The target is the epsilon subunit of DNA-directed RNA polymerase from Bacillaceae.

Target sequence: MVFKVYYQEDPKNVPVREHTQVIYVEGESEREVRDKIKDFPYNIEYVEAVTGAYYEYEKKNKEDFNVLELG

Starting antibody Fv, with each chain numbered sequentially: VH: EVQLVESGPALVKPTQTLTLTCSFSGFSLSTSGVYISWIRQPPGKALEWLALINISSSSNYITYSSSLKTRLTISKDTSKSQVVLTMTNMDPVDTATYYCARLTFRGGPEKPALDLWGRGTLVTVSS VL: QPVLTQPPSASGTPGQRVTISCSGSSSSFGSYFVSWYQQVPGTAPKLLIYGNNNRASGVPDRFSGSKSATSASLAISGLQSEDEADYYCAAIKIFSRPYVVFGGGTKLTVL

Here is the predicted structure of the unmutated complex.
């Protein structure tokens, strides 16, 4: 199952706060995905499941579409 | 024993396509967050990253070096425990030792590392 | 993508402490993870340090790493003749689009 993660760079690691960015992460649940990314230097704003037609739309229409597989 | 072994031609002519195979063994494919990466090193020069691909699922999650992406294709066959790199339009400047390496998250998702390297295979591009 | 700058060479005598720097060109270097690799001539690279400051299994505790927002360092204390090798830093970004960047390498000579 793929989750869309909305995030921003942590201000401590960059000189200027950036706009909300999006990545896609593979996982079994929102809780699992949040646990996998909690220690990354990013501020997580929102996480949602991306399935069915929504997934196919995102994959087809995002030029740099990429799904992260984390351990 | 955990191993990565590169195979492919030792000699390639200019303009030909190079095909390299990385055969891997000794670690579980059920563990998520495992990738195979290709890196090259021209004689006497620095390491240069080329590409990576995930191996723990049937989906393909691939990234290429931005400078070489138009020449590279990486693929996998998990039933054979192999990753294949192709590089088109070879030139003498592409003469290098080509390594495959495993990218894993050691101690957590925030700690990525190339923790296992093959011995490398020298590819010479010459007429 | 960041450019990682290492000094092309470093040297020390047995028993001394040597540091090798790795400077990032990008303002986002602080969000990357750094790893360090040792390459003895004629062999494949070997992981020394991952996640900025963690030693890989079997690596002596005289090897250590550190990282700031703009740079990383590999330190080798109690320098030994077998430490003569090339040393590479790598920045690894997994979040968003995963990729790897290597530094230019540092040739360490043990005098």
């Amino acid at each position: 199952m793929v989750f869309k993660v909305y995030y921003q760079e942590d201000p401590k690691n960059v000189p200027v706060r950036e706009h909300t960015q999006v990545i896609y992460v593979e996982g079994e649940s929102e809780r699992e995905v949040r646990d996998k990314i909690k220690d990354f230097p990013y501020n997580i704003e929102y996480v949602e499941a991306v399935t069915g037609a929504y997934y196919e739309y995102e994959k087809k229409n995002k030029e740099d579409f990429n799904v992260l597989e984390l351990g | 024993e955990v191993q990565l072994v590169e195979s492919g031609p030792a000699l390639v002519k200019p303009t030909q396509t190079l095909t390299l195979t990385c055969s891997f063994s000794g670690f579980s494919l059920s563990t998520s967050g495992v990738y195979i990466s290709w890196i090259r090193q021209p004689p006497g020069k620095a390491l240069e990253w080329l590409a990576l691909i995930n191996i723990s699922s049937s989906s393909n999650y691939i990234t290429y070096s931005s400078s070489l992406k138009t020449r590279l294709t990486i693929s996998k066959d998990t039933s054979k425990s192999q990753v294949v790199l192709t590089m088109t339009n070879m030139d003498p400047v592409d003469t290098a030792t080509y390594y495959c390496a495993r990218l894993t998250f050691r101690g957590g998702p925030e700690k990525p590392a190339l923790d296992l390297w093959g011995r490398g295979t020298l590819v010479t591009v010459s007429s | 993508q960041p450019v990682l700058t290492q000094p092309p060479s470093a040297s020390g005598t047995p028993g001394q402490r040597v540091t090798i720097s790795c400077s990032g060109s990008s303002s986002s270097f602080g969000s990357y993870f750094v790893s360090w690799y040792q390459q003895v001539p004629g062999t494949a690279p070997k992981l020394l340090i991952y996640g900025n400051n963690n030693r890989a299994s079997g690596v002596p505790d005289r090897f250590s790493g550190s990282k700031s927002a703009t740079s990383a360092s590999l330190a080798i204390s109690g320098l030994q003749s077998e430490d003569e090798a090339d040393y590479y830093c790598a920045a690894i970004k997994i979040f968003s689009r995963p990729y790897v960047v290597f530094g230019g390498g540092t040739k360490l000579t043990v005098l």

All structures and binding outcomes here are computed predictions, with no affinity measurements behind them.

The first step combines heavy-chain G33T in CDR-H1 with light-chain F33W in CDR-L1. The starting design, which is the running best, has no reliable pose, so neither old residue has known contacts. The variant is a poorer predicted binder. Its placement is also uncertain, and neither enlarged side chain can be singled out.

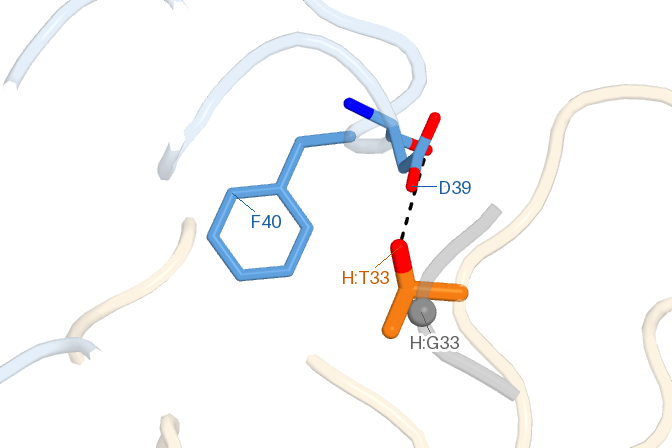
Heavy-chain G33T is shown with target Asp39 and Phe40, the old binder overlaid on the new pose, with the old side chain gray, the new one orange and target residues blue. Each close-up shows one of several predicted models, with close polar atoms joined by dashes; the description keeps to bonds found in a majority of the models.

Step 2, heavy-chain V34E, trades a hydrophobic CDR-H1 valine of unknown contacts for an acid. A predicted loss follows. The pose stays unresolved, though a charge may be unwelcome where valine helps the loop pack.

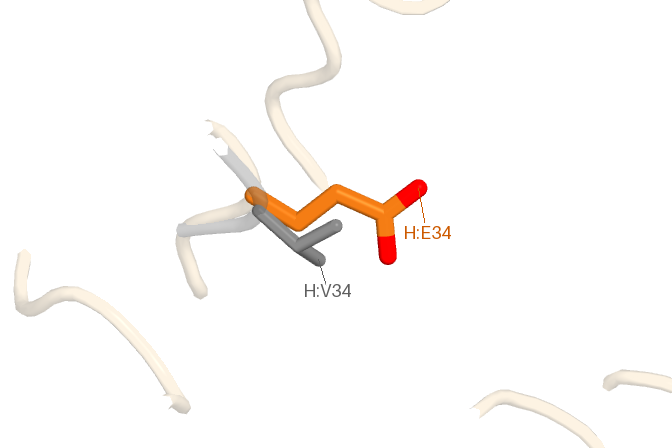
Heavy-chain V34E is shown with the old binder overlaid on the new pose and no target residue near enough to draw.

Step 3, light-chain S31T, adds a methyl group to a CDR-L1 serine with no established partner. Predicted binding is essentially unchanged. The edit keeps the hydroxyl and leaves the docking unsettled, so the starting design stays.

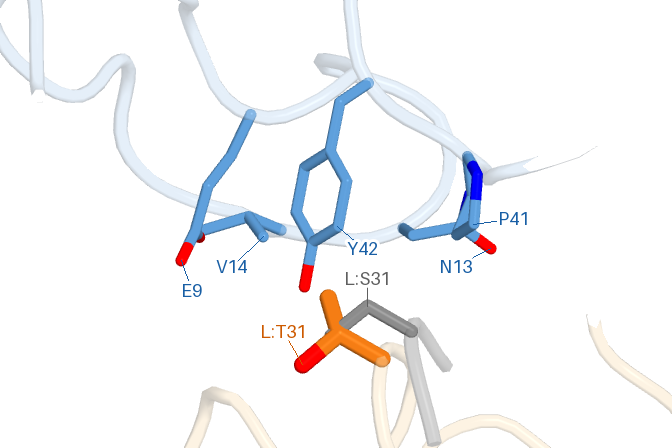
Light-chain S31T is shown with target Glu9, Pro41 and Tyr42.

Step 4 joins heavy-chain G33P+Y35H in CDR-H1 to light-chain F95Y in CDR-L3, all at positions with undefined contacts. This is a poorer predicted binder. Proline restricts the backbone and both ring substitutions add polarity, but without a dependable pose their effects cannot be separated.

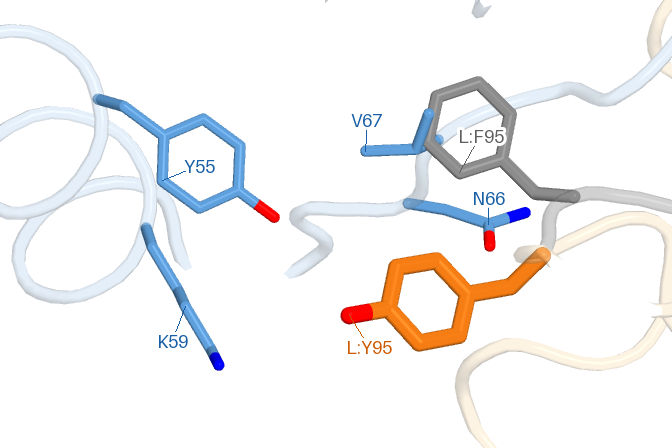
Light-chain F95Y is shown with target Tyr55, Lys59, Asn66 and Val67, the old binder overlaid on the new pose.

In step 5, heavy-chain Y61M replaces a CDR-H2 tyrosine, whose partners are not known, with a flexible chain. The result is a predicted loss. No new contacts can be assigned, although the ring or its hydroxyl may supply something methionine lacks.

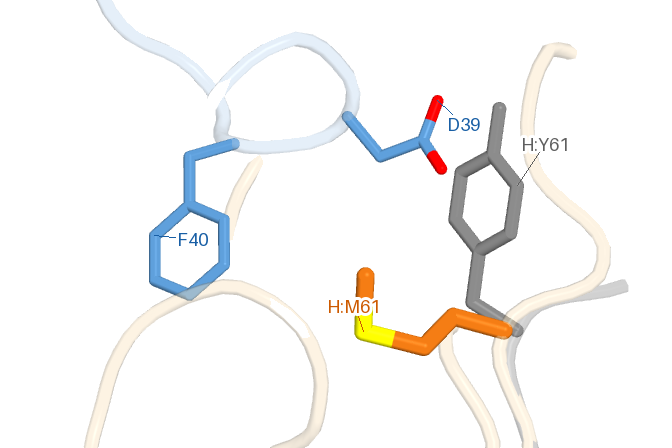
Heavy-chain Y61M is shown with target Asp39 and Phe40, the old binder overlaid on the new pose.

Step 6 pairs heavy-chain F105Y in CDR-H3 with light-chain S28P+I94Y in CDR-L1 and CDR-L3. None of the old residues is reliably placed against the target. The two tyrosines and the proline make a poorer predicted binder, and the model offers no structural explanation.

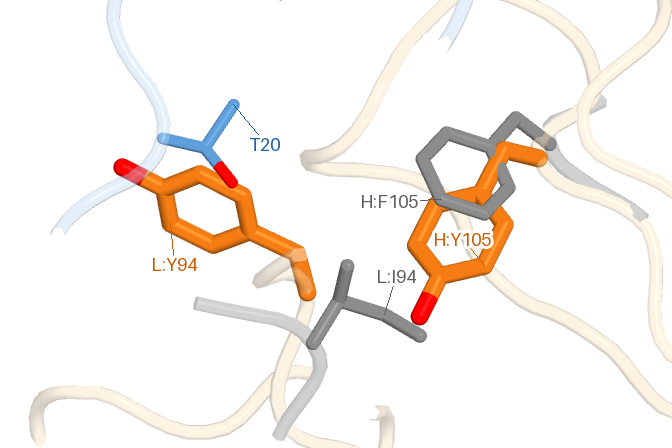
Light-chain I94Y and heavy-chain F105Y are shown with target Thr20, the old binder overlaid on the new pose.

Step 7 makes heavy-chain P109Q in CDR-H3 and light-chain S31M, replacing a proline and a serine of undetermined contacts. Predicted binding holds about level, and the running best is retained. Neither longer side chain finds an identifiable partner.

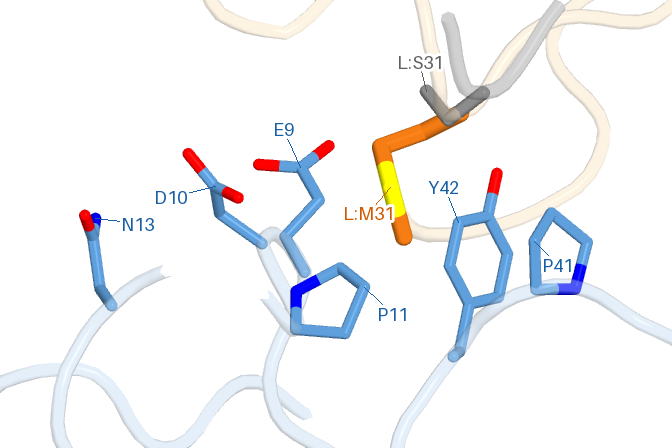
Light-chain S31M is shown with target Glu9, Asp10, Pro11 and Tyr42.

Step 8, heavy-chain G33S, gives that CDR-H1 glycine, still without known contacts, a small polar side chain. It brings a predicted loss and no clearer pose. Threonine, proline and serine have all fared poorly here, suggesting that the loop needs glycine's flexibility or small size, though only serine is tested alone.

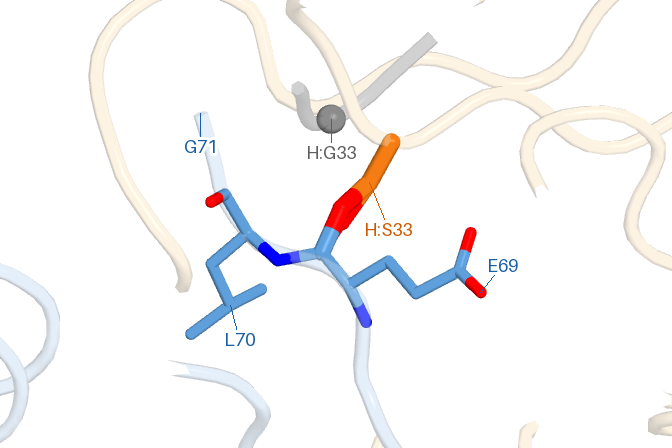
Heavy-chain G33S is shown with target Glu69, Leu70 and Gly71.

Step 9 combines heavy-chain V34F+F105R with light-chain S96L in CDR-L3, again at residues with no assignable contacts. The combination is a poorer predicted binder. It adds bulk at two sites and exchanges a ring for a charge at the third, but the uncertain docking leaves the cause open.

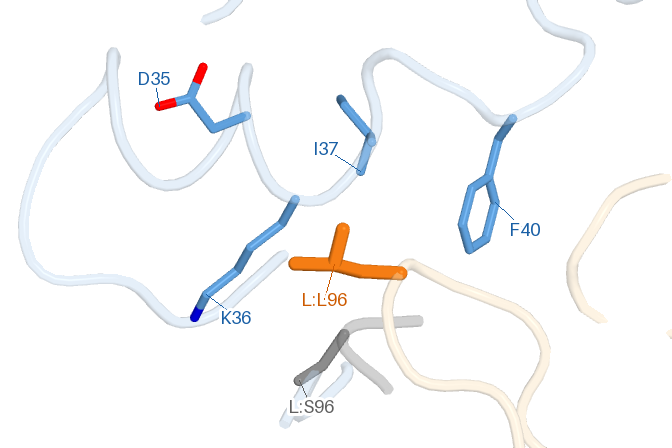
Light-chain S96L is shown with target Asp35, Lys36, Ile37 and Phe40, the old binder overlaid on the new pose.

In step 10, heavy-chain N54L swaps a CDR-H2 asparagine of unknown contacts for a similarly sized hydrophobe. The outcome is a predicted loss, with the pose still unresolved. The amide may help shape its own loop through hydrogen bonds that leucine cannot make.

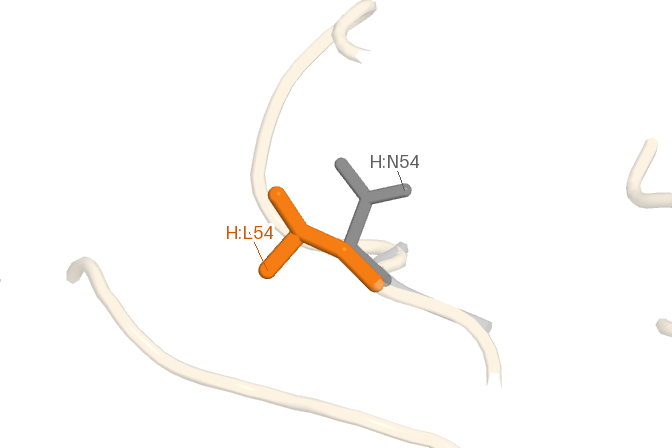
Heavy-chain N54L is shown with the old binder overlaid on the new pose and no target residue within drawing range.

Step 11, heavy-chain G108S, adds a side chain to a CDR-H3 glycine with no defined partner. This variant is a better predicted binder and becomes the running best. The complex now has a readable pose, yet the serine makes no consistent contact with the target. The benefit may be indirect, since replacing glycine narrows the shapes a loop can adopt.

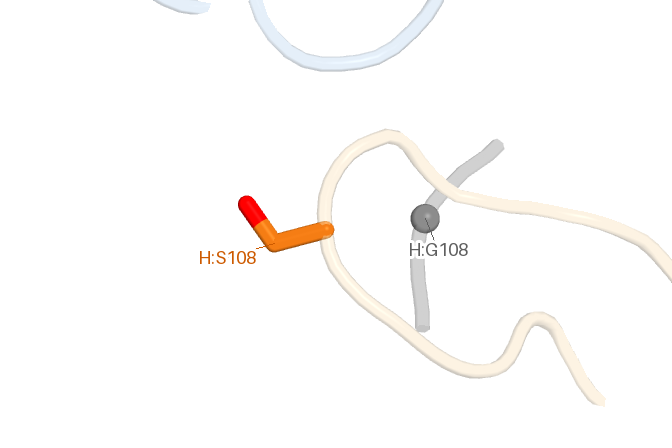
Heavy-chain G108S is shown with the old binder overlaid on the new pose and no target residue close by.

Step 12 makes light-chain G30R+S31N in CDR-L1. Gly30 only grazes target Pro41, while Ser31 hydrogen-bonds to the backbone of target Glu9 and, through its own backbone, to target Tyr42. The predicted gain is large, and both edits are carried forward. Arg30 forms a salt bridge with target Asp10 and rests against Pro11. Asn31 keeps the serine's bonds, adds one to the target's Pro41 backbone, and packs against Glu9 and Tyr42. A positive charge plausibly suits this acidic loop, and an amide can bridge two stretches of backbone, but the credit belongs to the pair.

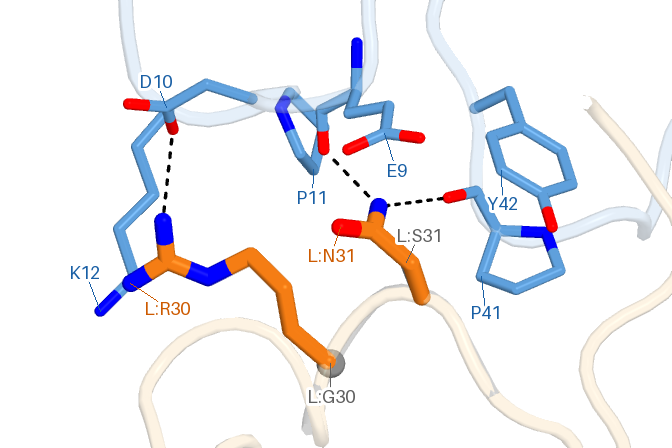
Light-chain G30R+S31N is shown with target Glu9, Asp10, Pro11, Pro41 and Tyr42.

Step 13 joins heavy-chain P109N+E110R in CDR-H3 to light-chain P98I in CDR-L3. Pro109 lies against target Lys38 and Asp39. Glu110 contacts target Lys36, Leu70 and Gly71, hydrogen-bonding to the backbones of Lys36 and Gly71, while Pro98 has no lasting target contact. The result is a better predicted binder and the new running best.

Heavy-chain Asn109 now hydrogen-bonds to target Asp39, and light-chain Ile98 packs against target Leu68. Heavy-chain Arg110 lies along target Lys36, Phe40 and Leu70 and bonds to the backbones of Leu70 and Gly71. Those contacts at the target's C-terminus may offset the repulsion expected from Lys36. Elsewhere, heavy-chain Ser32 exchanges its bond to the target's Leu70 backbone for one to Glu26, and heavy-chain Phe105 leaves target Phe40 and Leu68. Heavy-chain Tyr35 gains packing with target Glu69, and light-chain Ile94 a backbone bond to target Tyr42. With so much shifting, no single edit can claim the gain.

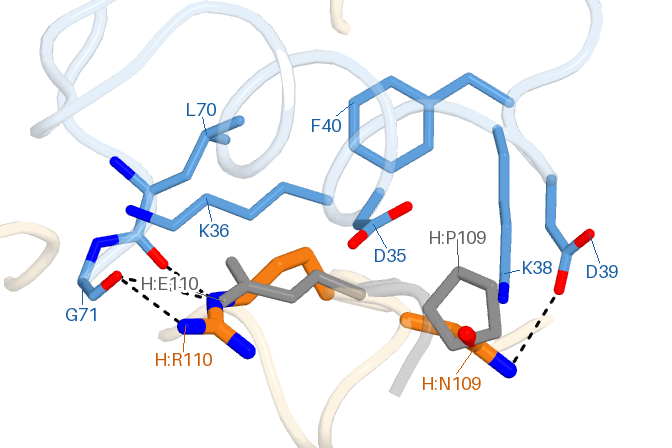
Heavy-chain P109N+E110R is shown with target Lys36, Asp39, Phe40, Leu70 and Gly71.

Step 14 combines heavy-chain S32Y+F105E with light-chain I98V. Ser32 hydrogen-bonds to target Glu26, Phe105 packs against target Leu70, and Ile98 against target Leu68. A large predicted loss follows, and the variant can no longer be placed reliably. An acid is probably a poor partner for leucine, tyrosine may be too large for the serine's site, and valine has less reach than isoleucine. Any of these could contribute.

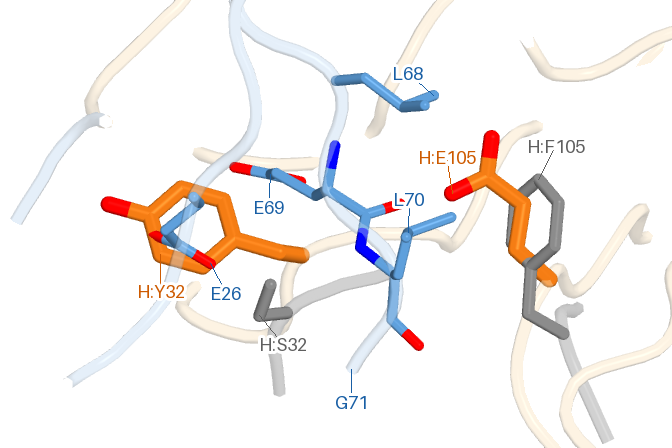
Heavy-chain S32Y+F105E is shown with target Glu26, Leu68, Glu69 and Leu70, the variant overlaid on the earlier design's pose.

Step 15 pairs heavy-chain K111H in CDR-H3 with light-chain I94F. Lys111 just brushes target Asp39, whereas Ile94 packs against target Phe40 and Leu68 and bonds through its backbone to target Tyr42. The variant is a poorer predicted binder and is set aside. Heavy-chain His111 hydrogen-bonds to target Asp39, but Asn109 loses its own bond there. Light-chain Phe94 retains only target Phe40, and neighboring Phe95 likewise gives up target Leu68 and its backbone bond to Tyr42. New contacts from light-chain Phe95 to target Ile44 and from the heavy-chain Ser108 backbone to target Lys38 apparently do not compensate. The larger ring may displace CDR-L3, though it is not tested alone.

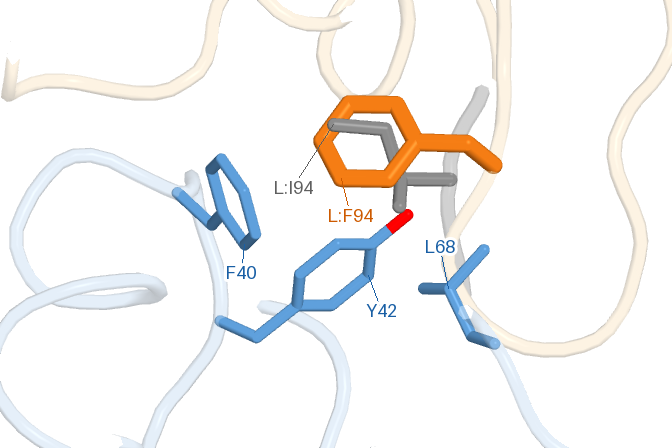
Light-chain I94F is shown with target Phe40, Tyr42 and Leu68.

The best design overall comes from step 13 and carries heavy-chain G108S+P109N+E110R and light-chain G30R+S31N+P98I. It is a far better predicted binder than the start, with a confidently modelled interface.

Final sequence: VH: EVQLVESGPALVKPTQTLTLTCSFSGFSLSTSGVYISWIRQPPGKALEWLALINISSSSNYITYSSSLKTRLTISKDTSKSQVVLTMTNMDPVDTATYYCARLTFRGSNRKPALDLWGRGTLVTVSS VL: QPVLTQPPSASGTPGQRVTISCSGSSSSFRNYFVSWYQQVPGTAPKLLIYGNNNRASGVPDRFSGSKSATSASLAISGLQSEDEADYYCAAIKIFSRIYVVFGGGTKLTVL

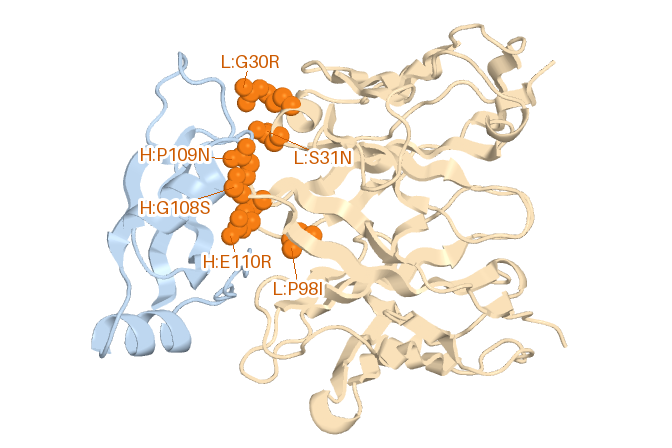
The whole final complex is shown with the target pale blue, the binder pale orange and side chains that differ from the start as orange spheres.

The predictions favor a hydrophobic center covering target Phe40, Tyr42 and Leu68. Light-chain Phe95 touches all three, along with target Tyr7, Ile23 and Ile37. Light-chain Phe33, Ile94 and Ile98 support it, while heavy-chain Tyr61 and Phe105 cover target Leu68 and Leu70, respectively. The backbones of light-chain Asn31, Ile94 and Phe95 all bond to target Tyr42, so loop shape probably matters too.

Around this center, the predictions favor basic and hydrogen-bonding side chains. Light-chain Lys93 and Arg97 form salt bridges with target Glu9 and Asp64. Light-chain Arg30 and Asn31 hold the target's Glu9 backbone, although Arg30's earlier salt bridge with Asp10 is absent from the final model. Heavy-chain Ser32 and Asn109 meet target Glu26 and Asp39, and Arg110 reaches the target's C-terminal backbone.

The predictions also favor serine over glycine at heavy-chain 108, and argue against heavy-chain G33S, V34E, N54L and Y61M, each tested in the starting design. More tentatively, because these edits come in groups, they discourage a charge at heavy-chain 105 and an aromatic ring at light-chain 94.